The surface covered by this nanobody lay where a helix runs beside an exposed β-strand edge on PTS sugar transporter subunit IIB from Nocardiopsis rhodophaea. All structures and outcomes described here were predicted by computer, and none was tested experimentally.

Target sequence: MKILAVCGMGIGTSVILTTNISKAVHDLGLDAEIEVADIWTADGAAADADVVMTSGELAAELGDMGVPVTVIDDFLDPEEVRARLAAVTGH

Starting nanobody: QVQLAESGGGLVQPGGSLRLSCSASGGTDDVLTYGWYRQAPGKQRELVASIIPVIVPVTNYADSVKGRFTISRDNVEKRVYLEMNNLKPEDTAVYYCNARTEDDEYWGQGTQVTVSS

Predicted starting complex, target first:
């Protein structure tokens, strides 16, 4: 499966969120690829994604992308990221 | 503090494949992202692909190469690869390996890729 992380402009935020997604994928034993995009490139990247993970603010800005969107309230919380990923993947 | 050296460039026919390799040495534990960029004559350098070296890698690709190129990393050998398939004349460029730390950005010397019939 392919997970698309959509992050804002900061490189630090992107690294933190995607590191938490990477750890969650590993801990849940998922067979997944993780791609990161910003708001301007997300439409193109979402075309082959199975799930999008992003903030509530960015989810509202993106609108309907044709793929499930999982909202993460706190990118810094690895337990939230894992729980959200587990729920959307049925793990 | 990070030294990068590219290899694997060359001349290939359209539809062909190449694998670029970048060896990284020095303070590589501090690297946050690795990337491949390319620059064609008269054009600006552009991102081709990037990878965050975490336990399940996180990647990003330019739209023009999606589905044809794959970035990967060997943490043991400290190498970053770019597998290029279904090459097109538009892919002709000097390809550069890039590494970013919190404070700095490092570049290799570049390797020429030429796609010509």
């Amino acid at each position: 499966m392919k997970i698309l992380a959509v992050c804002g402009m900061g490189i630090g935020t992107s690294v933190i969120l995607t590191t938490n997604i990477s750890k969650a994928v590993h801990d849940l034993g998922l067979d997944a690829e993780i791609e990161v995009a910003d708001i301007w490139t997300a439409d193109g990247a979402a075309a082959d994604a199975d799930v999008v993970m992003t903030s509530g603010e960015l989810a509202a800005e993106l609108g309907d992308m044709g793929v499930p969107v999982t909202v993460i309230d706190d990118f810094l919380d690895p337990e939230e990221v894992r729980a959200r990923l587990a729920a959307v993947t049925g793990h | 503090q990070v030294q990068l050296a590219e290899s694997g460039g060359g001349l290939v026919q359209p539809g062909g494949s190449l694998r670029l390799s970048c060896s990284a040495s020095g303070g590589t534990d501090d690297v946050l992202t690795y990337g491949w960029y390319r620059q064609a004559p008269g054009k600006q350098r552009e991102l081709v692909a990037s990878i965050i070296p975490v336990i399940v890698p996180v990647t990003n690709y330019a739209d023009s190469v999606k589905g044809r190129f794959t970035i990967s990393r060997d943490n043991v050998e400290k190498r970053v690869y770019l597998e290029m398939n279904n090459l097109k004349p538009e892919d002709t460029a000097v390809y550069y390996c890039n590494a970013r730390t919190e404070d700095d950005e490092y570049w290799g010397q570049g390797t020429q890729v030429t796609v010509s019939s």

Residues are numbered sequentially along each chain, not by an antibody scheme. At the start, the binder's CDR2 laid Val54, Ile55, Val56 and Val58 against the target, while Thr59 paired its backbone with the target strand. Framework Lys66 formed a salt bridge with target Glu35. Each variant was made from, and compared with, the best design so far, called the baseline. All replacements were in the binder.

The first variant was Ile55→Thr/Val58→Phe. Ile55 had rested on target Ser22 and His26, and Val58 on target Thr18, Ile34 and Val36. Predicted binding was far weaker, and the nanobody could not be placed reliably. An aromatic ring may have been too bulky between helix and strand, although the polar threonine could also have contributed.

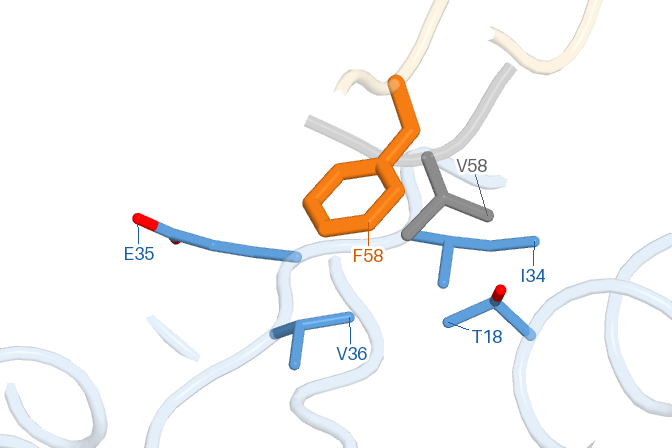
Val58→Phe is shown with the old side chain in gray, the new one in orange, and target Thr18, Ile34, Glu35 and Val36 in blue. Only one of the repeated predictions is pictured each time, with dashes for its possible hydrogen bonds; a bond that most other predictions lack is treated as absent in the text.

Ile52→Phe/Val56→Ile changed an isoleucine that grazed target Val15 and Thr18, and a valine that nestled among target Ser22, Val25, His26 and Ile34 while hydrogen-bonding to Ser22 through its backbone. Predicted affinity fell. No dependable binding geometry emerged; both side chains had grown, so either might have crowded the interface.

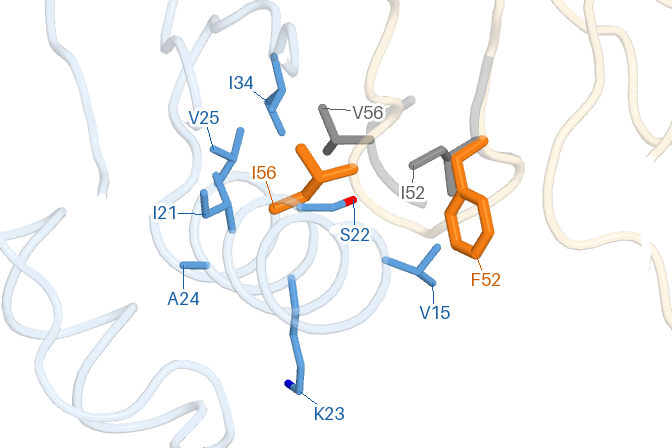
Ile52→Phe/Val56→Ile is overlaid on the baseline pose near target Val15, Ser22, Val25 and Ile34.

Val56→Phe altered only the valine lying against target Ser22, Val25, His26 and Ile34. This variant was expected to be a much weaker binder. Its position on the target was uncertain, probably because a hollow that fitted valine could not take a phenyl ring.

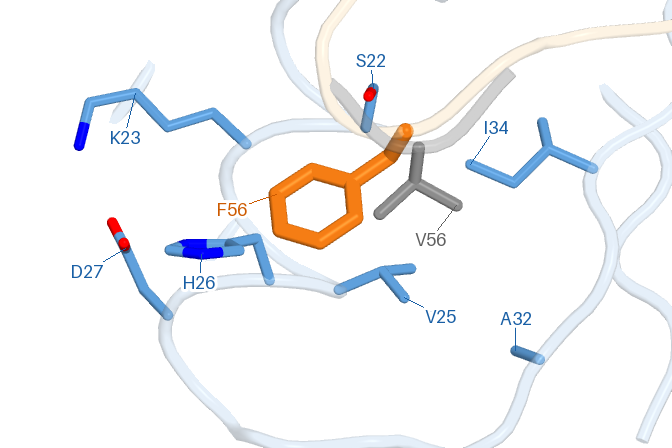
Val56→Phe is overlaid on the baseline pose near target Ser22, Val25, His26 and Ile34.

Val58→Ile added one carbon to the side chain touching target Thr18, Ile34 and Val36. It was predicted to impair binding, and no trustworthy contacts could be assigned. Since isoleucine shares valine's hydrophobic, β-branched character, the likely problem was size.

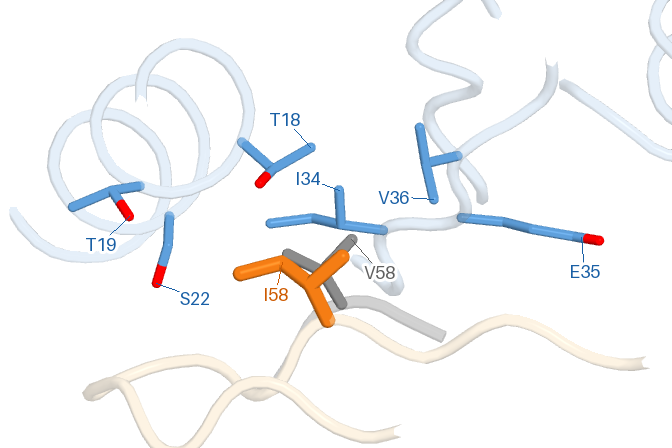
Val58→Ile is shown with target Thr18, Ser22, Ile34 and Val36.

In Val54→Leu/Thr59→Arg, the valine had leaned on target Thr19 and Ser22, and the threonine had made backbone hydrogen bonds with target Ile34 and Val36. Predicted affinity rose, and this variant became the baseline. Both new residues kept those contacts. Elsewhere, binder Tyr61 came to rest on target Glu35, while binder Ile55 lost touch with target Ser22. Leucine may have covered the helix better, or arginine may have complemented the nearby acidic Glu35; their contributions could not be separated.

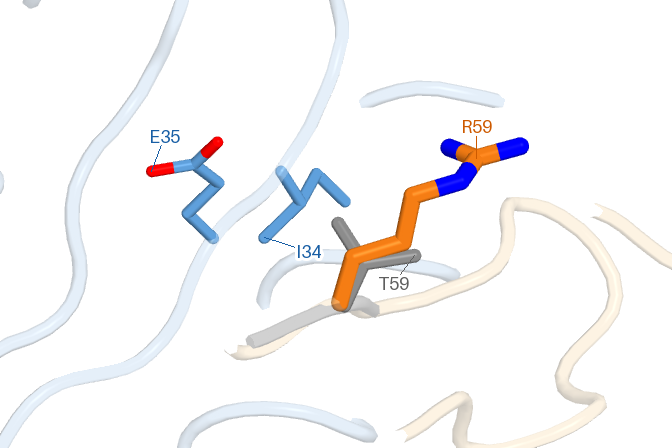
Thr59→Arg is shown beside target Ile34 and Glu35.

Val58→Pro/Arg59→Asn replaced the valine against target Thr18, Ile34 and Val36 and the arginine paired with the target strand. The combination was predicted to be very harmful and gave no credible complex. Proline restricts the backbone and lacks an amide hydrogen, so it may have distorted the strand pairing, though asparagine could have shared the blame.

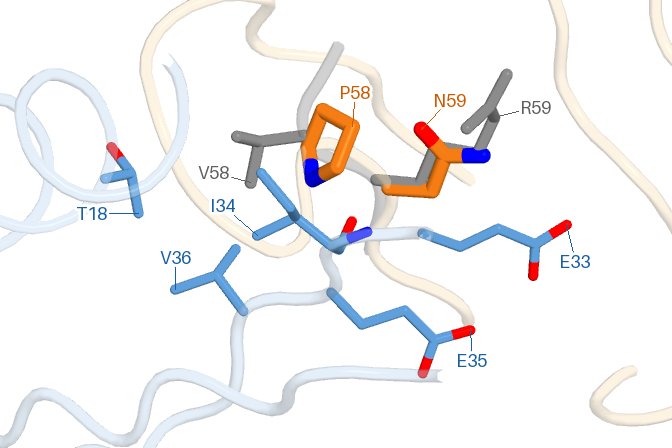
Val58→Pro/Arg59→Asn is overlaid on the baseline pose near target Thr18, Ile34, Glu35 and Val36.

Ile55→Val/Val56→Thr shortened the residue touching target His26 and put a hydroxyl on the one among target Ser22, Val25, His26 and Ile34. Predicted binding was weaker. The nanobody docked differently: Val55 had no stable contact, and Thr56 touched and hydrogen-bonded to target Glu33. Threonine resembles valine in shape, so its polarity may have suited the original hollow poorly. A new hydrogen bond need not mean a better interface.

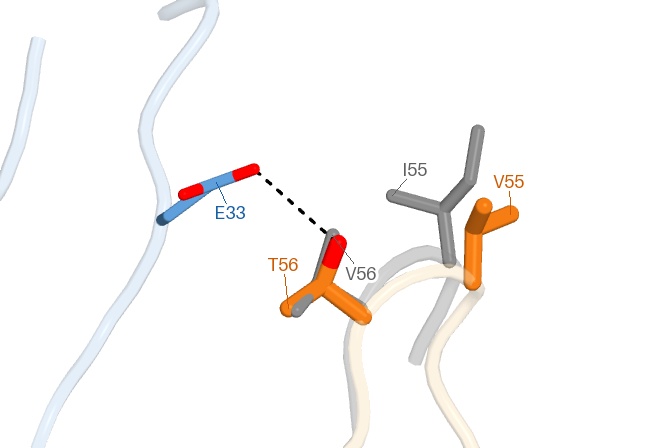
Ile55→Val/Val56→Thr is shown near target Glu33, with the old binder overlaid on the new pose.

Val56→Ser/Pro57→Trp changed the same valine between helix and strand, along with a proline that only brushed target Ile34. Predicted affinity fell sharply, leaving no reliable placement. Serine probably gave up nonpolar contact, while exchanging proline for tryptophan may have reshaped the loop.

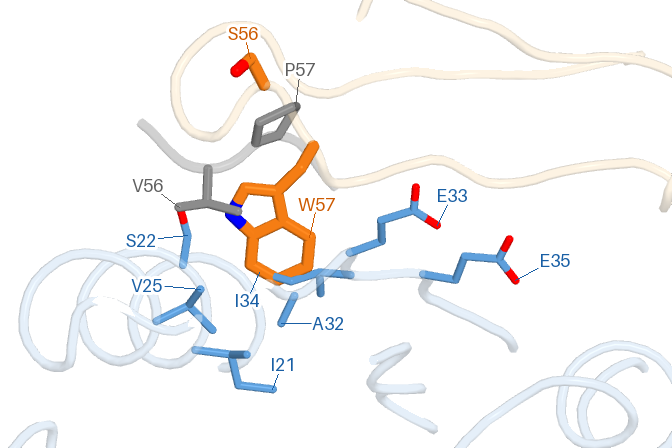
Val56→Ser/Pro57→Trp is overlaid on the baseline pose near target Ser22, Val25, Glu33 and Ile34.

Leu54→Met/Val56→Leu involved the leucine on target Thr19 and Ser22 and the valine on target Ser22, Val25, His26 and Ile34. The result was expected to be a far weaker binder, and its contacts were unresolved. Both replacements were hydrophobic, which suggested that shape mattered as well as nonpolar character.

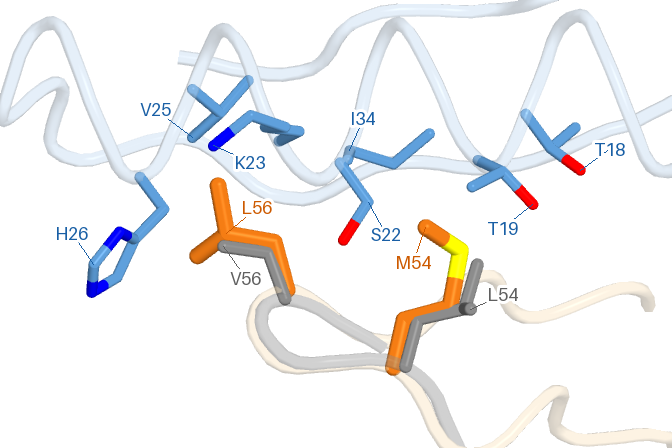
Leu54→Met/Val56→Leu is overlaid on the baseline pose near target Thr19, Ser22, Val25, His26 and Ile34.

Thr33→Arg/Ile55→Pro changed a CDR1 threonine without lasting target contact and the isoleucine on target His26. Predicted binding was much weaker. No convincing arrangement was found; proline might have bent CDR2, or the long, charged arginine might have disturbed its surroundings.

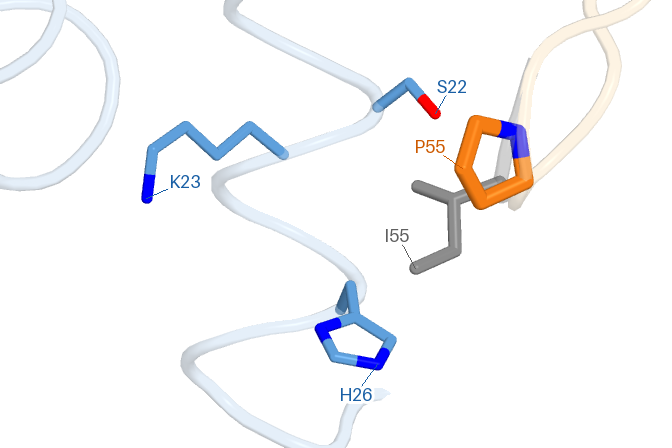
Ile55→Pro is shown with target Ser22, Lys23 and His26.

Val58→Met put a longer, unbranched side chain where valine had met target Thr18, Ile34 and Val36. It was predicted to impair binding severely, and the docking was uncertain. As with isoleucine, the site seemed to prefer valine's compact shape.

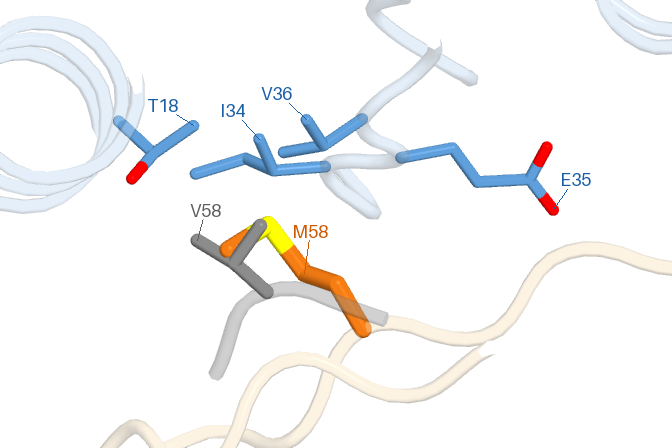
Val58→Met is shown with target Thr18, Ile34, Glu35 and Val36.

Leu32→Ile moved the branch point of a CDR1 side chain that had no consistent target contact. The replacement was predicted to be helpful and joined the baseline. Ile32 showed no consistent contact in this comparison either, so the contacts did not explain the gain.

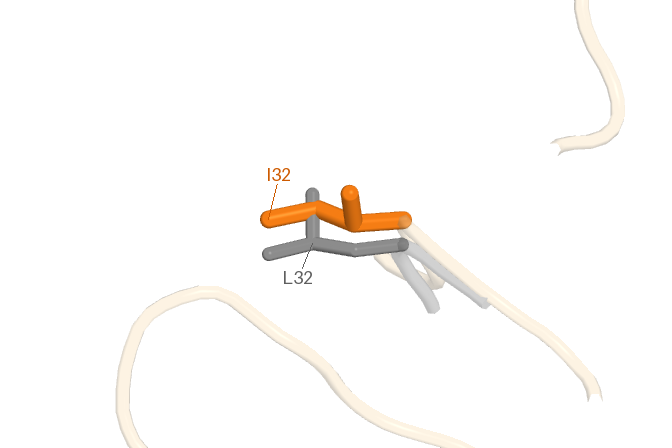
Leu32→Ile is shown with no target residue close enough to draw.

Val56→Leu/Pro57→Tyr enlarged both the valine among target Ser22, Val25, His26 and Ile34 and the proline skimming target Ile34. Predicted affinity dropped steeply, with no well-defined complex. Leucine at position 56 had now appeared in two poor variants, hinting at a misfit, although neither had isolated it.

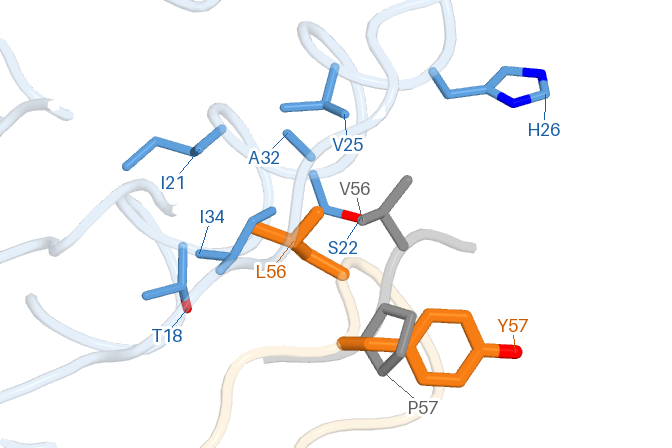
Val56→Leu/Pro57→Tyr is overlaid on the baseline pose near target Ser22, Val25, His26 and Ile34.

Ile52→Gln placed an amide where isoleucine had only just reached target Thr18. Predicted binding was stronger, and the replacement was carried forward. Gln52 hydrogen-bonded to Thr18, so a marginal nonpolar contact had probably become a useful polar one.

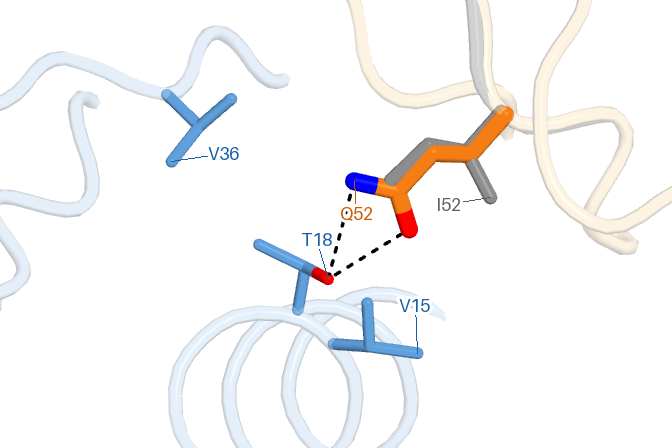
Ile52→Gln is shown with target Val15, Thr18 and Val36.

Ile55→Leu/Val58→Lys altered the isoleucine on target His26 and the valine on target Thr18, Ile34 and Val36. This pair was predicted to be highly harmful, and the binder's position could not be established. Burying a long, charged lysine against nonpolar strand residues was a plausible cause, though leucine's effect remained unknown.

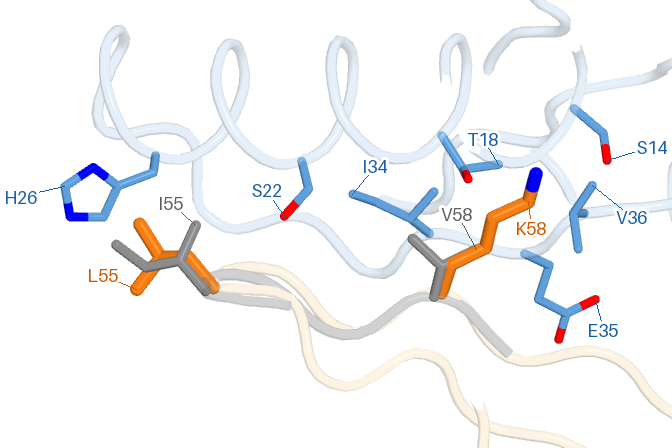
Ile55→Leu/Val58→Lys is overlaid on the baseline pose near target Thr18, His26, Ile34 and Val36.

Ile55→Ala/Arg59→Gln trimmed the side chain on target His26 and removed the charge from the residue paired with target Ile34 and Val36. Predicted affinity fell. Ala55 only grazed target Ser22 and His26, while Gln59 kept the backbone bonds. Binder Leu54 lost its contact with target Thr19, as did binder Tyr61 with target Glu35. Reduced packing may have been responsible, with either replacement contributing.

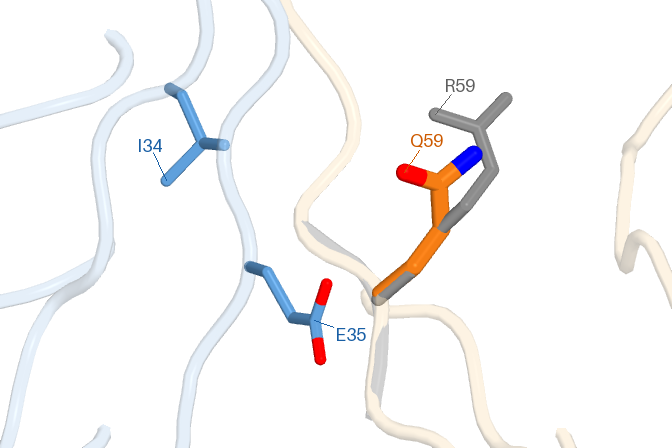
Arg59→Gln is shown beside target Ile34 and Glu35.

Leu54→Phe introduced a ring where leucine had rested on target Thr19 and Ser22. The variant was expected to be a weaker binder. Phe54 kept both contacts and also reached target Thr18, so contacts alone did not explain the loss; the rigid ring may have fitted the helix less comfortably.

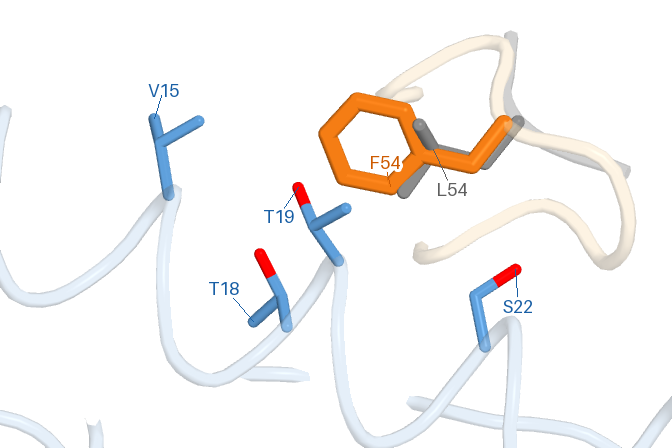
Leu54→Phe is shown with target Val15, Thr18, Thr19 and Ser22.

The best design overall carried Leu32→Ile/Ile52→Gln/Val54→Leu/Thr59→Arg and was expected to be a much stronger binder than the starting nanobody. Its interface was modelled with confidence. In that final model, binder Ile32 did touch target Val15, and binder Lys66 lay against target Gly44 and Ala45 while keeping its salt bridge.

Final nanobody: QVQLAESGGGLVQPGGSLRLSCSASGGTDDVITYGWYRQAPGKQRELVASIQPLIVPVRNYADSVKGRFTISRDNVEKRVYLEMNNLKPEDTAVYYCNARTEDDEYWGQGTQVTVSS

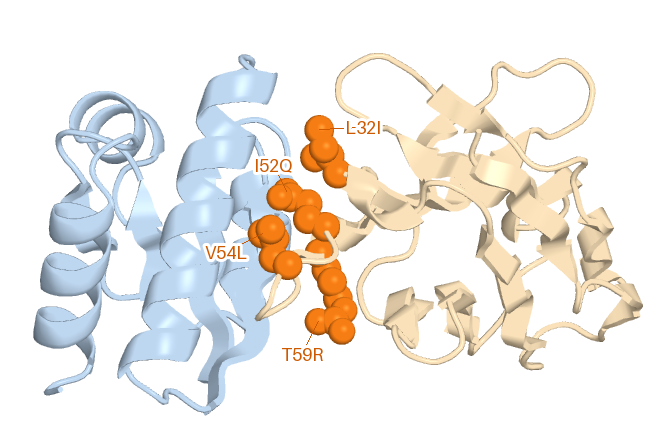
The whole final complex is shown with the target in pale blue, the binder in pale orange, and side chains that differ from the start as orange spheres.

For this target, the predictions favored compact hydrophobic side chains at binder positions 56 and 58, bridging helix and strand. Every variant that replaced either valine fared worse. They also favored backbone pairing from position 59 to target Ile34 and Val36, with arginine there and leucine at 54 having helped as a pair. Around this core, the preferred design had a hydrogen-bonding glutamine at 52 for target Thr18, isoleucines at 32 and 55 by target Val15 and His26 respectively, and Tyr61 and Lys66 engaging target Glu35. The clearest things to avoid were larger side chains at 56 or 58 and phenylalanine at 54. Polar or charged residues in place of the two valines, new prolines in CDR2, and replacement of Ile55 or Pro57 were also disfavored, though only ever tested alongside another change.